Let's start with the surface our binder covers. The target is a NUDIX hydrolase from Actinomycetes, or possibly one domain of it, and it offers exposed strand edges flanked by hydrophobic side chains. A 71-residue minibinder lays a strand between those edges and rests helices and loops on either side.

Here is the target: MMLHRKTDELTQWEIPGGKLEPGEEPEQTAVRELREEVGVEVDIERRLGEREFFQGDCRMVYTWFLAAITSGRPEPLEPIHDRLSYHHVAEWADMVDQLSPNSRNFISEVSRGGISL

And here is the starting binder: RSLLDEVDRDPNRLFVQLRASGGPLTPEDRERLRREAERAVREFAALHGGTEAEARERLRRLGAPLDLPPR

This is the structural model for those sequences.
């Protein structure tokens, strides 16, 4: 499942998520972000891994989880997201021009065995 | 059949991504991330066909962080 970000400055498909807050456990952040962005309650099933990227002069660390919906139906709840789609990960290769860099990096890590599924 | 295929077919399962700042880039970080970017370009070209130059340009248009900032 991906969210379509559409702003005046940026249009892209992206994996739901957000910034890890100080003092918040990553699993708690993941649950909160899905509630806020998608309107669902989830259980975190598995930590898939983490990888480094850069943004400007800063090293960024990304962490991925697999979650299972326990209640609610997914909807794009934030103004920056205009739609939501269930694309198979294999289909992301056909839409690479529309993917965020981190979504593409996720596919790359999975296909190289860097994230154990 | 892989776990990835099973997750993709289940509308009650989804991936979620979190980000955090890891601090300023060191010289070792810059070299490591440069190599990672070159690998991503090669993998993209292999996936879609075409040259590495074409793949780099497509990735740059998507906002991929292929070029490290000046030292």
């Amino acid at each position: 499942m991906m969210l379509h970000r559409k702003t005046d400055e940026l249009t892209q498909w992206e994996i739901p998520g957000g910034k890890l807050e100080p003092g918040e456990e990553p699993e708690q952040t993941a649950v909160r972000e899905l509630r806020e962005e998608v309107g669902v309650e989830v259980d975190i099933e598995r930590r898939l891994g983490e990888r480094e990227f850069f943004q400007g002069d800063c090293r960024m660390v990304y962490t991925w989880f697999l979650a299972a919906i326990t209640s609610g139906r997914p909807e794009p709840l934030e103004p920056i997201h205009d739609r939501l789609s269930y694309h198979h990960v294999a289909e992301w290769a056909d839409m690479v021009d529309q993917l965020s860099p981190n979504s593409r990096n996720f596919i790359s890590e999975v296909s190289r065995g860097g994230i154990s599924l | 059949r892989s776990l990835l295929d099973e997750v993709d077919r289940d509308p009650n399962r989804l991936f979620v991504q979190l980000r955090a700042s890891g601090g300023p880039l060191t010289p070792e970080d810059r070299e490591r991330l440069r190599r990672e970017a070159e690998r991503a370009v090669r993998e993209f070209a292999a996936l879609h066909g075409g040259t590495e130059a074409e793949a780099r340009e497509r990735l740059r248009r998507l906002g991929a962080p292929l070029d490290l900032p000046p030292r």

We have no measurements: the structures are predictions, and each substitution's effect is deduced from how a model rates the interface. Substitutions are always in the binder, and each mutant is compared with the parent, the best design so far.

## Mutant 1: three strand positions

We begin with R13→Y, L14→V and Q17→L, and the mutant ranks lower. In the parent, R13 forms a salt bridge with target E45, L14 nestles among target M1, L34 and I69, and Q17 hydrogen-bonds to target W64. The model cannot place the mutant reliably, so we have no new contacts to read and cannot single out a culprit. We keep the parent.

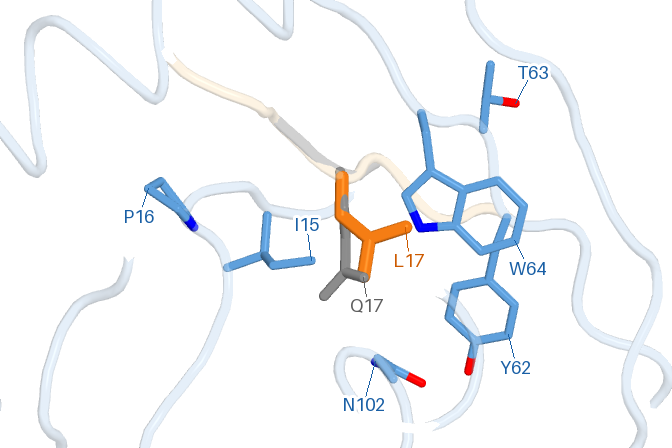
Q17→L, with the old side chain gray, the new one orange, and target residues including I15, Y62 and W64 blue. Dashes in these pictures mark polar contacts in a single prediction; only those that persist from model to model count as bonds in the text.

## Mutant 2: strand and loop

S21→N with P65→V leaves the ranking about where it was. Position 21 only grazes the target either way. Valine 65 trades proline's contact with target F54 for P101 and N105, while binder L68 and P69 let go of F54. Perhaps gains and losses cancel; the parent stays.

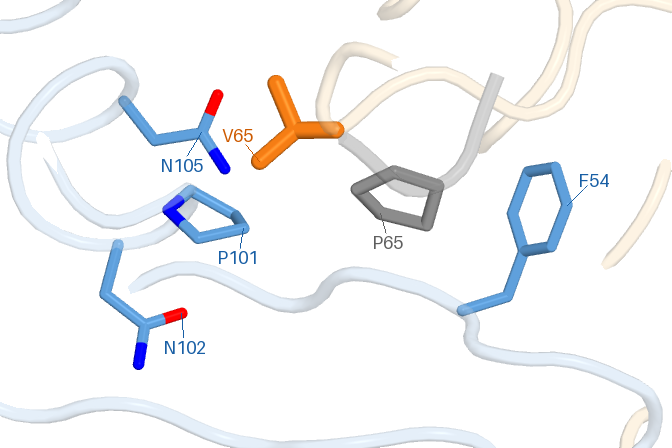
P65→V beside target F54, P101 and N105.

## Mutant 3: positions 13, 44 and 65

Next come R13→F, F44→D and P65→F, which together make no real difference. F13 gives up the salt bridge to target E45 and lies against L66 and A68, suggesting that the charge is dispensable. F65 finds target F53 and N105, and position 44 has no lasting contact before or after. None is kept.

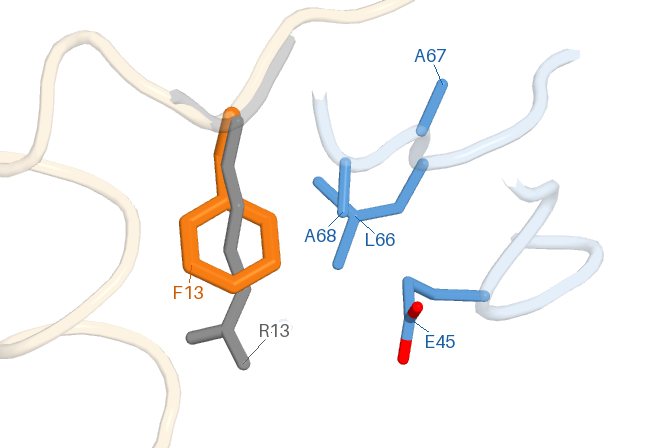
R13→F near target E45, L66 and A68.

## Mutant 4: two helix leucines

With L3→A and L33→F, the design ranks about the same. Alanine still reaches target L117. F33 spreads across target E52, F53, F54 and R59, where leucine made only glancing contact. Covering more surface brings this pair no advantage, so the parent stands.

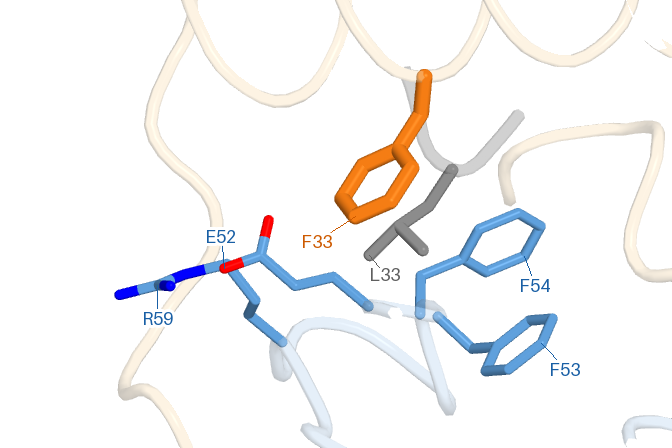
L33→F with target E52, F53, F54 and R59.

## Mutant 5: positions 17, 19 and 63

Q17→F, R19→S and G63→Y come out level with the parent. F17 loses the hydrogen bond to target W64 but lies along I15 through G18. S19 gives up arginine's reach to target K19 and M60, and Y63 just brushes target N105. Both strand positions keep their backbone pairing, which may explain the tolerance. We carry nothing forward.

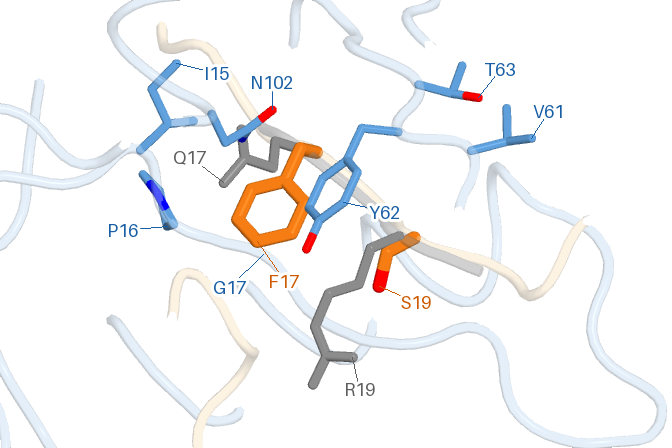
Q17→F and R19→S among target I15, P16, G17 and Y62.

## Mutant 6: strand, helix and tail

The ranking holds steady for V16→I, R58→Y and P69→H. Isoleucine keeps valine's hydrophobic seat against target A30 and L34, exchanging side-chain contact with F65 for A67. Y58 skims target S111, and H69 loses proline's contact with target F54. We stay with the parent.

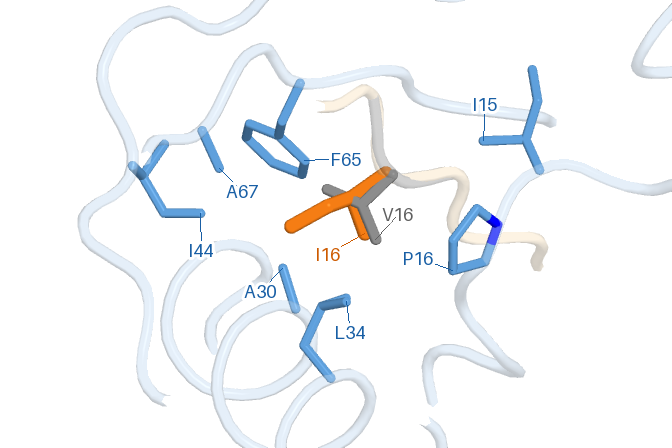
V16→I against target A30, L34, F65 and A67.

## Mutant 7: positions 18 and 59

L18→Y with L59→M is expected to hurt, and we drop the pair. Binder L18 sits among target P26, T29, A30 and F65, whereas L59 makes no stable contact. The mutant has no trustworthy predicted placement. Tyrosine may be too bulky or polar for that pocket, though methionine could also disturb the binder's own helix.

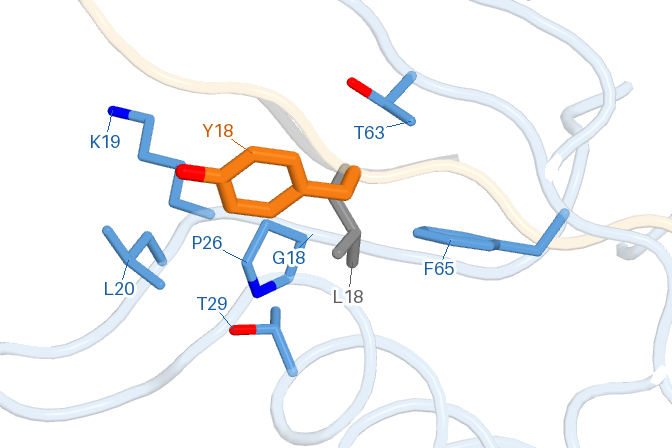
L18→Y amid target L20, P26, T29 and F65.

## Mutant 8: positions 18 and 36

Now take L18→V with E36→R: essentially a tie. Valine keeps leucine's neighbors and adds target L20, so a smaller hydrophobic residue seems to fit. R36 gains a hydrogen bond to the backbone of target E52, while binder D29 loses its salt bridge to target R59. The parent is unchanged.

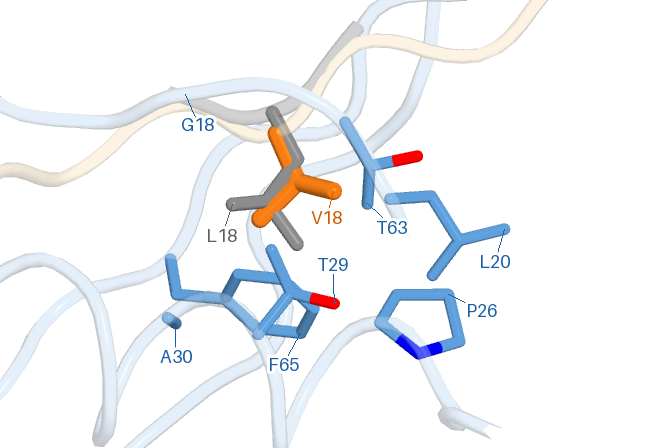
L18→V with target L20, P26, T29, A30 and F65.

## Mutant 9: positions 19 and 36

The mutant carrying R19→T and E36→Q ranks higher and becomes the parent. T19 preserves the backbone pairing and the contact with target Y62. Threonine favors strands, and it removes a positive charge beside target K19. Q36 hydrogen-bonds to the backbone of target E52, where glutamate had no steady partner. Both could contribute, but S19 and R36 made these same contacts in mutants that tied, so we cannot assign the credit.

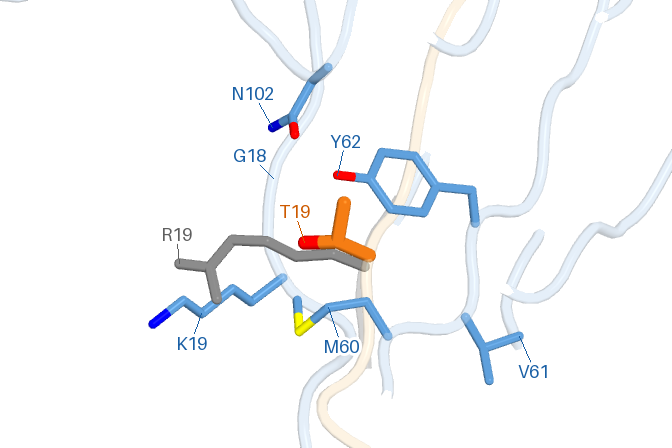
R19→T beside target K19, M60 and Y62.

## Mutant 10: the tail

On its own, L68→R is expected to hurt. Leucine rests on target F54, and arginine finds no lasting partner. A charged side chain may suit this aromatic patch poorly. Still, mutants 2 and 8 lost that contact without penalty, so the loss alone is an incomplete explanation. Leucine stays.

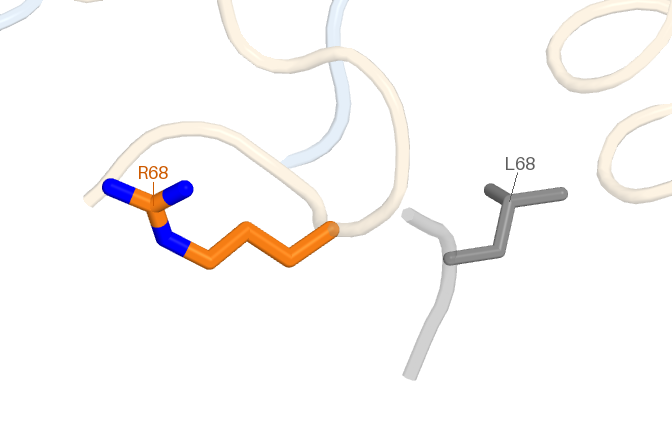
L68→R, with the old binder laid onto the new pose and no target residue close enough to draw.

## Mutant 11: the loop before the strand

P11→A is about neutral. Alanine loses the proline ring's contact with target Y86 but retains the backbone hydrogen bond to it, so the ring appears optional. The parent keeps its proline.

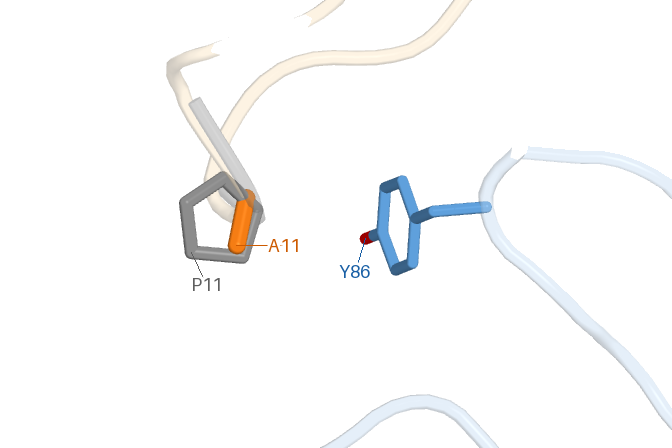
P11→A next to target Y86.

## Mutant 12: the first helix

L4→A ranks higher, giving us a new parent. Leucine touches target V89 and L117; in this model, alanine touches only V89. But look at binder F15, which now reaches target W92 and L117. Trimming the helix side chain may let the strand settle further into this hydrophobic patch.

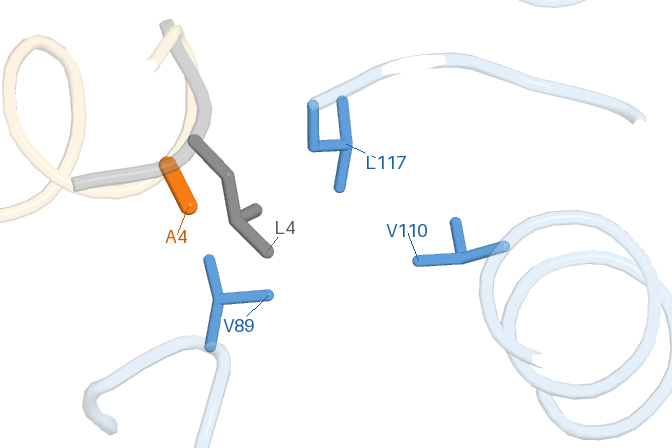
L4→A near target V89, V110 and L117.

## Mutant 13: neighbors on the strand

Together, L14→F, F15→I and D67→E are expected to help, and all three go forward. F14 retains leucine's contacts and extends to target P16 and V42, plausibly filling the pocket better. On the strand's opposite face, isoleucine 15 keeps target L48, V89, W92 and F106 but releases L66 and L117. Position 67 stays at the fringe of target F54, and binder E6 gains a salt bridge to target R46. No mutant separates these contributions.

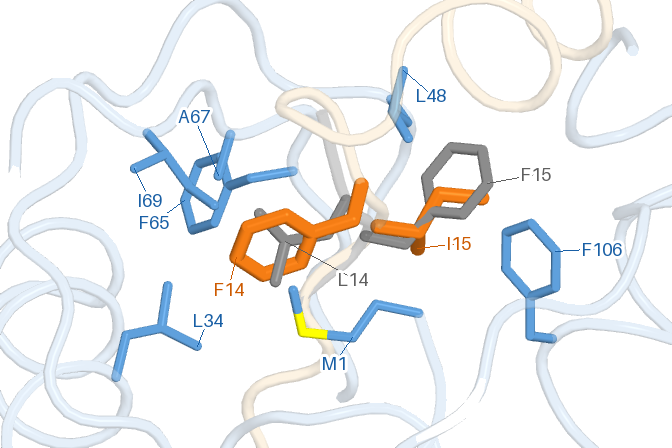
L14→F and F15→I among target M1, L34, L48, I69 and F106.

## Mutant 14: position 18

L18→M hardly moves the ranking. Methionine holds on to target T29, A30 and F65 and adds G17 and P26, while binder V16 loses target A30. A flexible hydrophobic chain appears to serve about as well as leucine, which we retain.

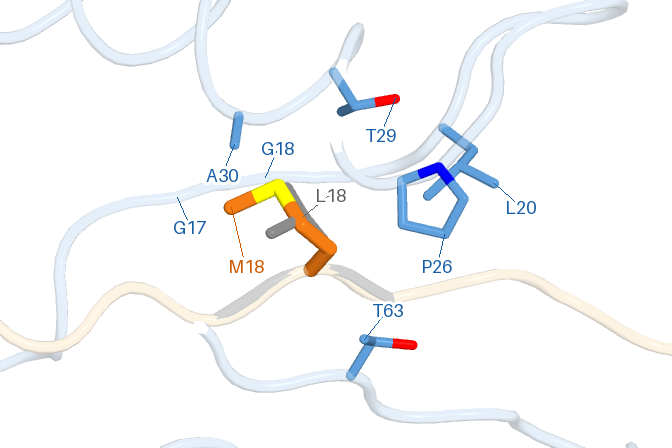
L18→M with target G17, P26, T29 and A30.

## Mutant 15: position 64

With A64→T alone, the design ranks higher and takes over as parent. Alanine scarcely reaches target S108, whereas threonine both touches it and hydrogen-bonds to it. Pairing a small polar side chain with the serine is a likely reason for the gain. Nearby, binder L62 picks up target V96.

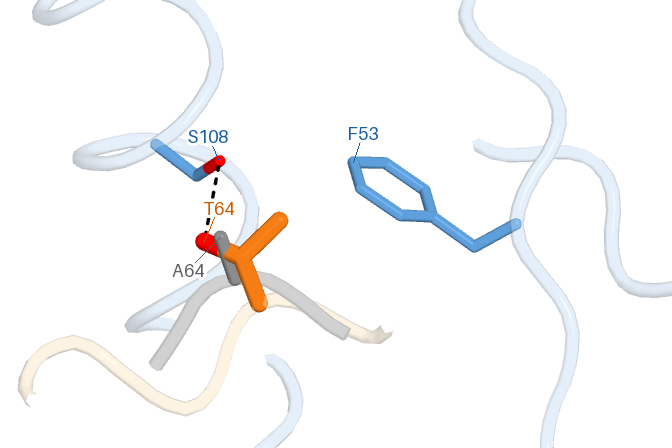
A64→T with target F53 and S108.

## Mutant 16: positions 17, 20 and 44

Q17→H, A20→E and F44→Y rank far lower. Histidine loses glutamine's contacts with target Y62 and W64, although it hydrogen-bonds to target I15 and N102. E20 keeps alanine's contacts but puts a charge against hydrophobic target L20, which could be costly. Y44 touches target S111 just as phenylalanine does. Since F17 also lost W64 without penalty, the contacts leave the size of this drop unexplained. We keep the parent.

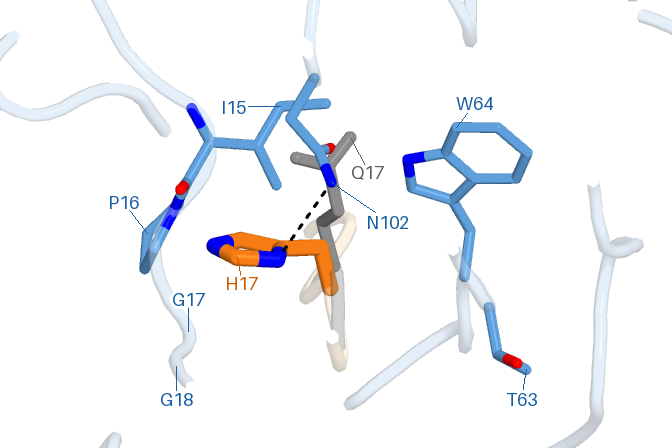
Q17→H among target I15, G17, W64 and N102.

## What the target asks for

Our best design is mutant 15, which combines L4→A, L14→F, F15→I, R19→T, E36→Q, A64→T and D67→E. It ranks far higher than the start, with a confidently predicted interface.

Its sequence is: RSLADEVDRDPNRFIVQLTASGGPLTPEDRERLRRQAERAVREFAALHGGTEAEARERLRRLGTPLELPPR

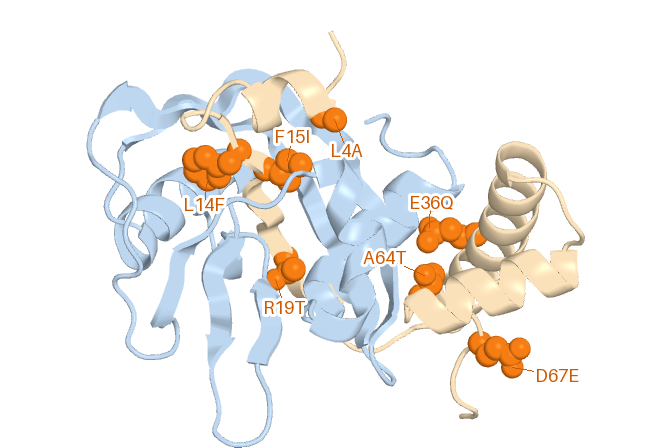
The final complex, with the target pale blue, the binder pale orange and side chains that differ from the start as orange spheres.

So what do the predictions favor? Above all, a binder strand, roughly residues 12 to 23, whose backbone pairs with target R59 to I69 on one side and P16 to L20 on the other. Its side chains at 14, 15, 16 and 18 are hydrophobic: phenylalanine at 14 toward target L34 and V42, isoleucine at 15 toward W92 and F106, valine or isoleucine at 16, and leucine, valine or methionine at 18. Glutamine at 17 and threonine at 19 complete the favored strand.

Around it, the predictions favor a small alanine at binder position 4, threonine at 64 for target S108, and leucine at 68 by target F54. Glutamine at 36 bonds to the target backbone, though its benefit is never isolated.

Arginine at 68 is the one substitution disfavored on its own. Tyrosine at 18, valine at 14, leucine or histidine at 17 and glutamate at 20 also deserve caution, although each appears only alongside other changes.